Scientist: The starting design is an 89-residue minibinder: GVKFTMDIRFKDNRLSLKATIEPDGGPVDPADVEFLQKLTATMQNAVDVMNKRNEEEGMTDDDAQEIINALARVLVHNAAAYAQRKALQ

Its target is a glyoxalase/bleomycin resistance protein/dioxygenase from Myxococcota: MAHDFEAAKAWYSKIFGWTAVDQDTKGGPPYVIWTQDGRPVAGLGQMSEEMKASGAPTMWTDYVAVSDVEATAAKAAELGGKVIFPPFQVLDSGSMAAFMDPHGAMFAVWKAGTHFGAGTVNVPNSMSWNELATTDVPGARKFYGELFGWTYSEQDMGQFVYTSIAAGRRSNGGIVPMVGEQWQGIPPHWMTYFSVADVDATAKAIEEAGGKICVPAIDIPQVGRFAVVNDAQGATFTIITMLEVRLFVD

Here is the predicted structure of the unmutated complex.
């Protein structure tokens, strides 16, 4: 998603040191896959006028590894999602497609052409966790559960219910209900976290490169340090320096 | 603006939350302080609920870390929503 696709490619290369690989979308809107050391770490598509008019945030597209992108696209449409980028070839022999879920949150799927696993590691300047903000948590659980076979657990913390997403034995993210006045006017979306070595240094670089600091750095000493930012074109993402935290009895 | 810290710990078989909101030397928007105070109170209520659950059902160190991580994510999402809504006005 970007107004100026070429400027976005340069901007993210400067901030994160990624290498852009343009994709042939077979007549669809431009799309790029960023790589680091030859492996994909993120994707970005150009926002259409219809997406802008819908009030969708300028956005990162999170992606889920699947074995069959065409079957997934057909099933996503059957389940009430909308295909935004039909299946297209990415990198050497991989493939990808992008969608909206029934509530308007954008996501993508991909099939690796090479033998790289999709395992995510909290290394500097990489995509980390993905969390969905949605107005209908049960509906979202059904859609993604039927599409990807995800399972869920809940932490009911009174006013907050946090849903953790599992794919097999690994936790892949979470779902947050959009309850409260702070969410009014914000459409459902996947919030993207990028691990960085130093949140403050990265936030400064972002600001100097024409981005914005939307939420200044927040310290949560047992978890890490977070800032919410915009790129130069308004795409929102979270940068995070995670601490390896073990709880000890002391 | 303000500097915001929220320290959530599991120690002596109990979750605790300690938040600070401190001016950073620039202009301070009172609405931001009010939002952070309300968010802190709501987060404290969540901690209280989980401590009660711990008393009734028990909680491992891993369970507590998952709760701390979940609280952190809820915090970040709500702060981001507040900032985005404020920018739309």
């Amino acid at each position: 998603m970007a107004h100026d696709f070429e400027a976005a490619k340069a901007w993210y290369s400067k901030i994160f040191g990624w290498t852009a690989v343009d994709q042939d979308t077979k007549g669809g809107p431009p799309y790029v896959i960023w790589t680091q050391d030859g492996r994909p770490v993120a994707g970005l598509g150009q926002m259409s006028e219809e997406m802008k008019a819908s009030g969708a945030p300028t956005m990162w597209t999170d992606y889920v590894a699947v074995s069959d992108v065409e079957a997934t696209a057909a099933k996503a449409a059957e389940l009430g999602g909308k295909v935004i980028f039909p299946p297209f070839q990415v990198l050497d022999s991989g493939s990808m497609a992008a969608f909206m879920d029934p509530h308007g949150a954008m996501f993508a799927v991909w099939k690796a052409g090479t033998h790289f696993g999709a395992g995510t590691v909290n290394v500097p300047n990489s995509m980390s966790w993905n969390e969905l903000a949605t107005t209908d948590v049960p509906g979202a659980r059904k859609f993604y559960g039927e599409l990807f076979g995800w399972t869920y657990s809940e932490q009911d913390m009174g006013q907050f219910v946090y849903t953790s997403i599992a794919a097999g034995r690994r936790s892949n993210g979470g779902i947050v209900p959009m309850v409260g006045e702070q969410w009014q006017g914000i459409p459902p979306h996947w919030m993207t976290y990028f691990s960085v070595a130093d949140v403050d240094a990265t936030a400064k670089a972002i600001e100097e490169a024409g981005g914005k600091i939307c939420v200044p750095a927040i310290d949560i000493p047992q978890v890490g340090r977070f800032a919410v930012v915009n790129d130069a074109q308004g795409a929102t993402f979270t940068i995070i320096t995670m601490l390896e935290v073990r709880l000890f009895v002391d | 603006g303000v500097k915001f810290t929220m320290d959530i710990r599991f120690k002596d078989n109990r979750l605790s939350l300690k938040a600070t909101i401190e001016p950073d030397g620039g202009p301070v928007d009172p609405a931001d302080v009010e939002f952070l105070q309300k968010l802190t109170a709501t987060m404290q209520n969540a901690v209280d609920v989980m401590n009660k659950r711990n008393e009734e059902e028990g909680m491992t160190d891993d369970d507590a870390q998952e709760i701390i991580n979940a609280l952190a994510r809820v915090l970040v999402h709500n702060a981001a929503a507040y900032a985005q809504r404020k920018a739309l006005q």

How do they fit together?

Colleague: Every structure and outcome here is computed, not measured. The binder's first strand pairs with target D219 through the backbones of F4 and M6. Helix 1 covers the target loop carrying M157 and F160, while helix 2 lies across a largely hydrophobic sheet that also holds E131. All the target residues we'll discuss are numbered above 100; lower numbers are the binder's.

Scientist: R53 in helix 1 hydrogen-bonds to Q155. R73 in helix 2 touches W129 and Y162 and forms a salt bridge with E131. Would I regret ordering R53K with R73W?

Colleague: No, predicted binding improves, and this mutant becomes the baseline. K53 keeps the hydrogen bond, while W73 lies against W129, Y193, F226 and I240. Aromatic burial may outweigh the lost salt bridge, though neither substitution is tested alone.

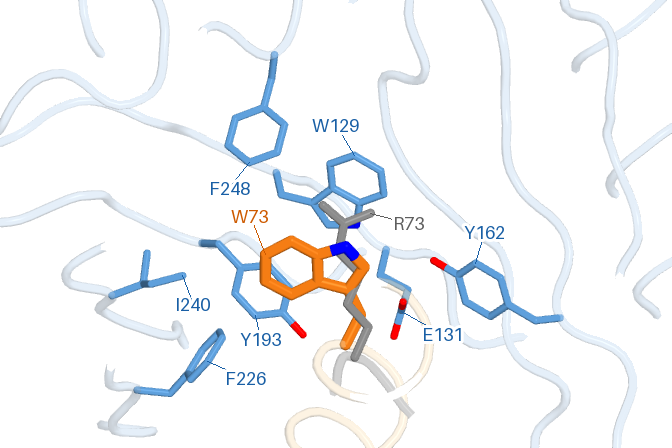
R73W near W129, Y193 and F226, with the old side chain gray, the new one orange and target residues blue. In every panel, a dashed line is a polar contact in that particular model; the text counts only contacts that most of the models share.

Scientist: D7 in the strand rests on P221, and V76 in helix 2 on Y193 and F226. Where does D7F with V76F land?

Colleague: Far below the baseline in the predictions. No reliable pose emerges, so crowding at position 76 is only a guess.

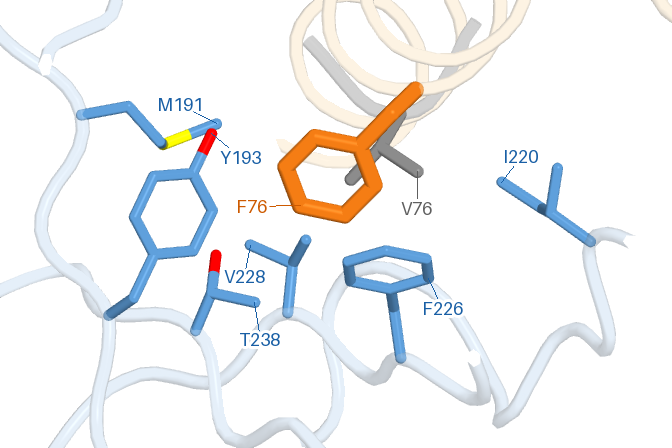
V76F near target Y193, F226 and V228.

Scientist: Strand residue T5 touches D219 and P221, and L71 in helix 2 touches M157. Is binding enhanced by T5Q with L71R?

Colleague: No, it is predicted to fall sharply. The binder's placement is uncertain, but a charge may be unwelcome beside the greasy M157.

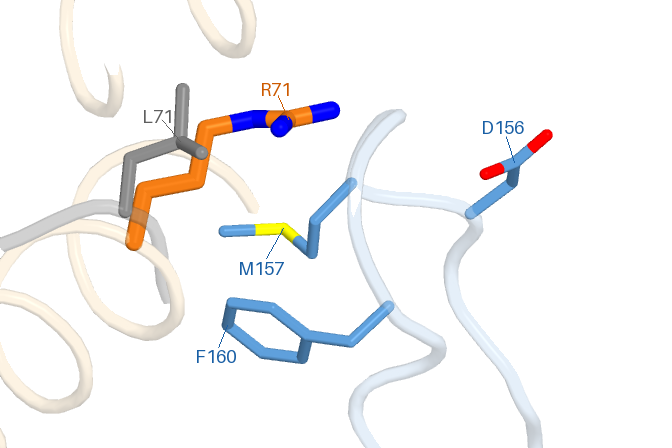
L71R near target D156, M157 and F160.

Scientist: Would I regret L71S, at that same M157 contact, together with I8R, where the strand grazes Q222?

Colleague: Probably; modelled binding gets much worse. The binder shifts, R8 reaches P221 and the V249 backbone, and both backbone bonds to D219 disappear. S71 hardly reaches M157. Both mutants lacking L71 fare badly, suggesting that its hydrophobic bulk matters.

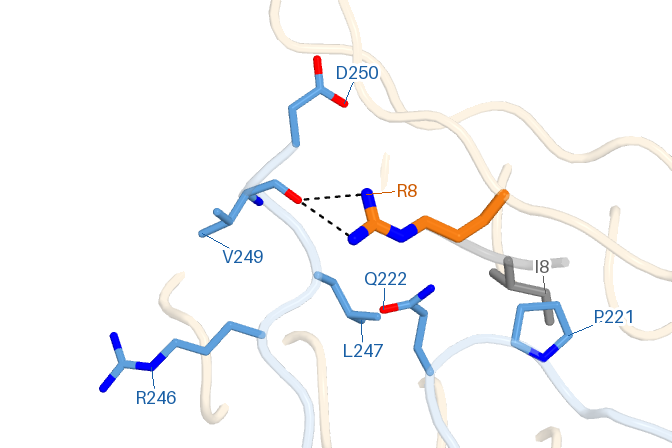
I8R near target P221, Q222 and V249, with the old binder laid onto the new pose.

Scientist: W73 sits among the target's aromatics, and A83, further along helix 2, meets C214. Where does W73L with A83I rank?

Colleague: About level in predicted binding, so the baseline stays. L73 retains W129 and Y193, I83 adds V215, and F4 loses its backbone bond. Gains and losses may cancel.

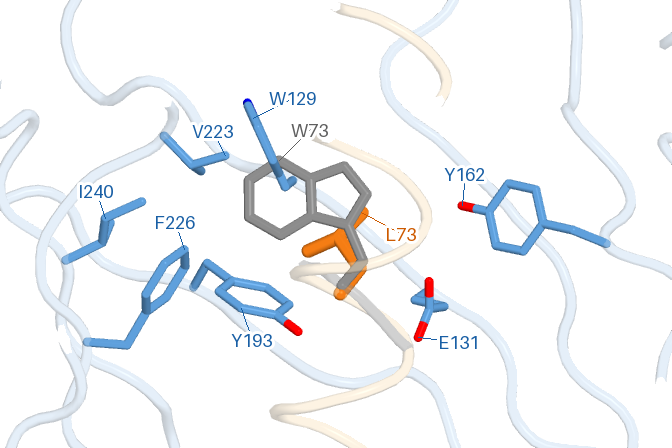
W73L near target W129, Y193 and I240.

Scientist: T42 in helix 1 hydrogen-bonds to Q159 and touches F160; H77 in helix 2 hydrogen-bonds to E131 and H189. Does T42L with H77M enhance binding?

Colleague: No, computed binding is essentially unaltered, and neither is kept. L42 lies against Q159 and F160, and M77 against neighbours including E131, V176 and W183. Nonpolar contact may compensate for the missing hydrogen bonds.

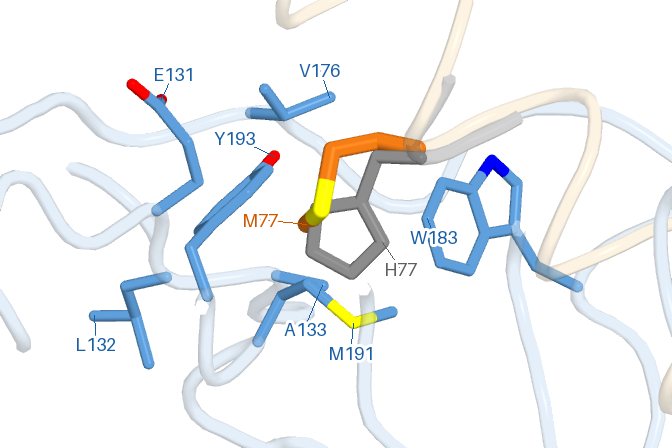
H77M near target E131, V176 and W183.

Scientist: What about H77N at that site, plus N69L, where helix 2 only brushes V223? Would I regret those?

Colleague: No, expected binding improves, and both join the baseline. L69 meets V223 and L247, while N77 preserves the hydrogen bond to E131. Plausibly, leucine adds hydrophobic cover while asparagine still satisfies the carboxylate.

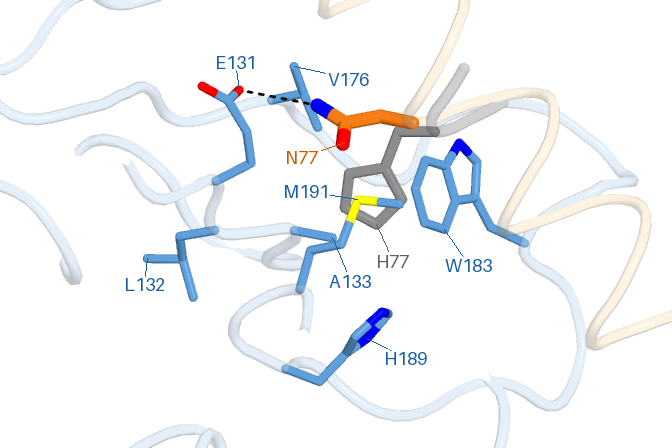
H77N near target E131, V176 and M191.

Scientist: In helix 2, L75 now contacts I220, and A83 contacts V228. Where does L75T with A83G land?

Colleague: Above the baseline, by prediction, so both carry forward. T75 touches I218 and I220, while G83 makes little contact. Nearby, Y82 gains V215 and K86 hydrogen-bonds to the C214 backbone. Smaller side chains may let the helix settle closer.

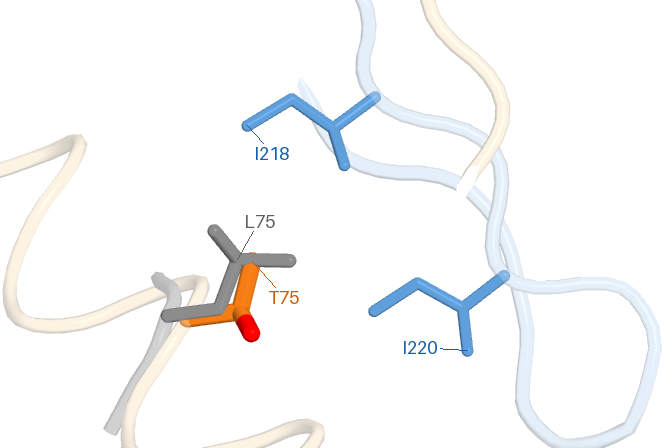
L75T beside target I218 and I220.

Scientist: Strand residue R9 leans on Q222, and A72 in helix 2 on I220 and V223. Is binding enhanced by R9P with A72S?

Colleague: No, it is diminished in the model. P9 scarcely reaches Q222 and S72 loses I220, although other residues pick up Q222. Proline may strain the strand, or serine may suit the hydrophobic patch poorly.

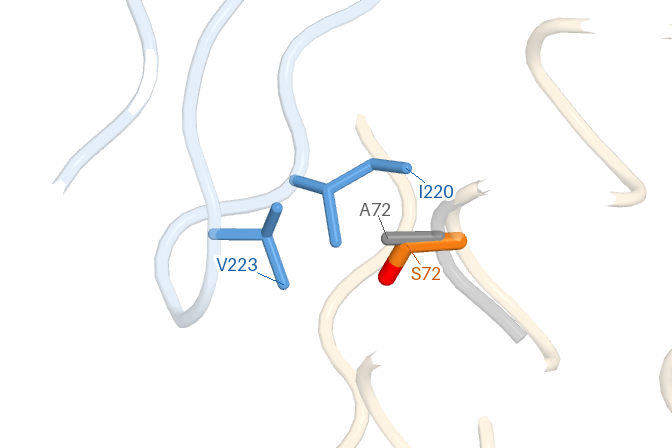
A72S beside target I220 and V223.

Scientist: N77 bonds to E131 and touches V176; Q84, late in helix 2, touches I186. Would I regret N77R with Q84M?

Colleague: Probably; predicted binding gets worse. R77 adds W183 and M191, and M84 adds H189 and T236, but the E131 hydrogen bond goes and no salt bridge replaces it. Arginine may be too long to pair there.

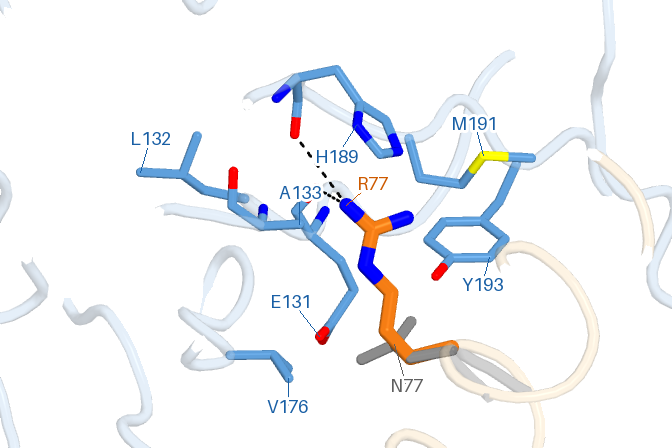
N77R near target E131, V176 and M191.

Scientist: Where does Q84R, at that I186 contact, land when paired with A79L? In helix 2, A79 only skims V215, I218 and V228.

Colleague: Below the baseline, as computed. L79 engages V215 and I218, and R84 adds T236, but T75 loses I218 and N77 loses its E131 bond. The extra bulk may nudge the helix out of place.

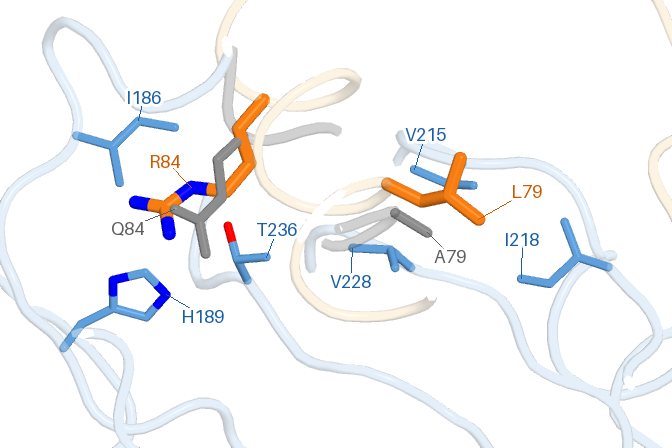
Q84R and A79L near target I186, V215, I218 and T236.

Scientist: Near the end of helix 2, G83 lightly contacts C214, V215, V228 and T236, and A87 grazes N230, G234 and T236. Does G83N with A87I enhance binding?

Colleague: No, predicted binding is diminished. N83 meets V215 and V228 and hydrogen-bonds to N230, which I87 also touches, but K86 loses its bond to C214. Filling this space may disturb the helix's fit.

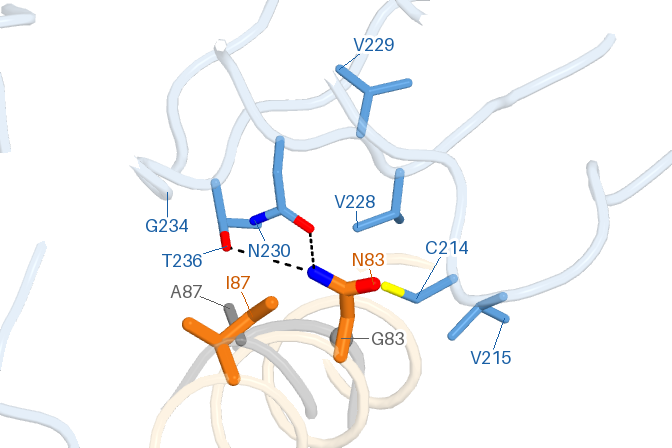
G83N and A87I near target C214, V228 and N230.

Scientist: W73 now contacts W129, E131, Y162, Y193 and I240, while N77 bonds to E131. Would I regret ordering W73R with N77R?

Colleague: Very likely; modelled binding is far worse. R73 hydrogen-bonds to Y162 and R77 to H189, but neither forms a salt bridge with E131, and T75 loses I218 and I220. Two long cations a turn apart may crowd or repel each other.

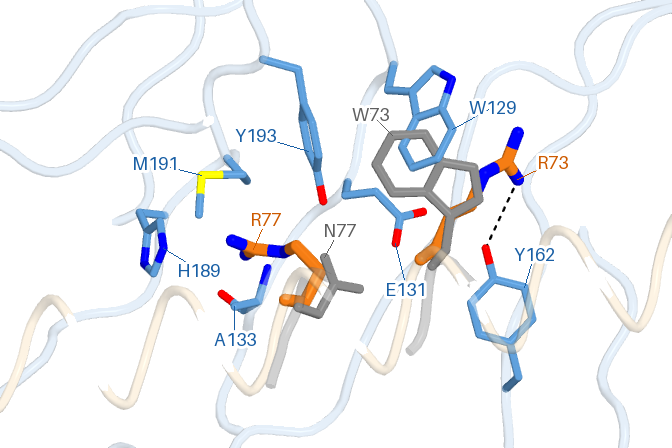
W73R and N77R near target E131, Y162 and H189.

Scientist: Where does D7M with A79L land? D7 rests on P221, and A79 is just within reach of V215, I218 and V228.

Colleague: Far below the baseline in predicted binding. M7 nearly leaves P221, L79 meets F226, and F4 loses its backbone bond to D219. Both mutants with A79L decline, as do both replacing D7, so either substitution could contribute.

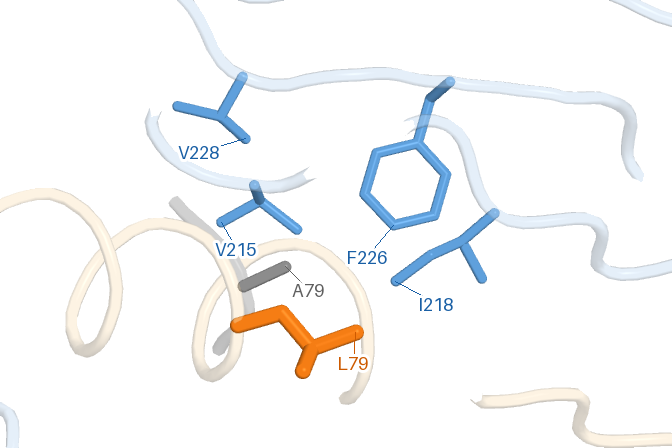
A79L near target V215, I218 and F226.

Scientist: R9 touches Q222, and V74 in helix 2 sits against F160 and Y162. Is binding enhanced by R9N with V74H?

Colleague: No, it is expected to weaken. N9 hydrogen-bonds to Q222, while H74 keeps F160 but loses Y162. A polar ring may fit between those aromatics less well than valine.

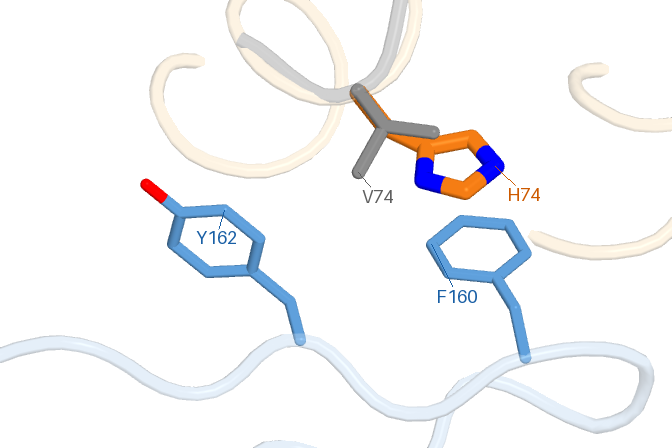
V74H beside target F160 and Y162.

Scientist: Would I regret W73R, in the aromatic cluster beside E131, with A87Q, where alanine hardly reaches N230, G234 and T236?

Colleague: Not really; predicted binding is about unchanged, and the baseline stands. R73 forms the E131 salt bridge, and Q87 hydrogen-bonds to N230, T236 and the G234 backbone. These polar contacts may offset the lost tryptophan packing.

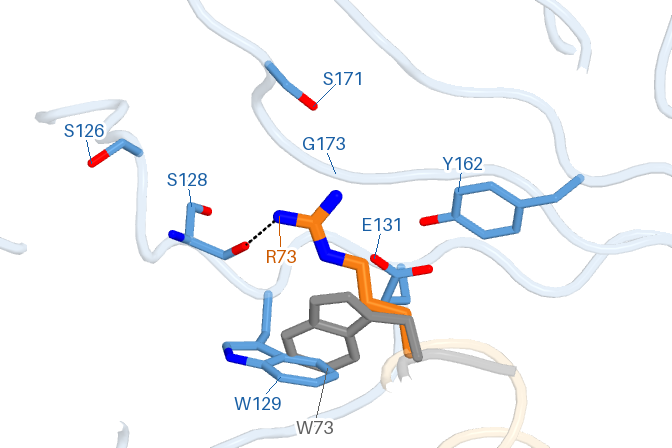
W73R near target W129, E131 and Y162.

Scientist: Which design ranks highest overall?

Colleague: The one carrying R53K, N69L, R73W, L75T, H77N and A83G, with a confidently modelled interface and far better predicted binding than the start: GVKFTMDIRFKDNRLSLKATIEPDGGPVDPADVEFLQKLTATMQNAVDVMNKKNEEEGMTDDDAQEIILALAWVTVNNAAAYGQRKALQ

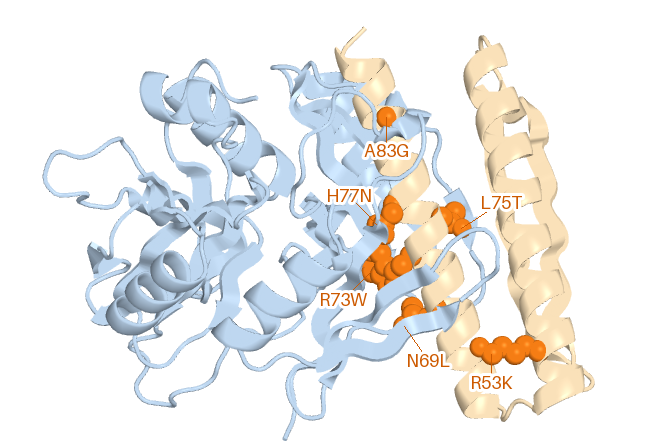
The whole final complex, with the target pale blue, the binder pale orange and side chains that differ from the start as orange spheres.

Scientist: So what does this target want from a binder?

Colleague: The substitutions come in pairs, so individual preferences are inferences. The predictions favor backbone pairing of F4 and M6 with target D219, and hydrophobic cover for M157, F160 and Y162 from helix 1, L71 and V74. At 73 they favor tryptophan, although leucine or arginine holds level with a suitable partner substitution. They also favor leucine at 69 alongside a compact hydrogen-bond donor to E131 at 77, and small residues at 72, 75, 79 and 83. Avoid polar replacements for L71 or V74, arginine at 77 and added bulk at 76 or 79, and be wary of replacing D7 with a hydrophobic residue. Extra contacts appear to offer little when they cost the strand pairing or the close fit of helix 2.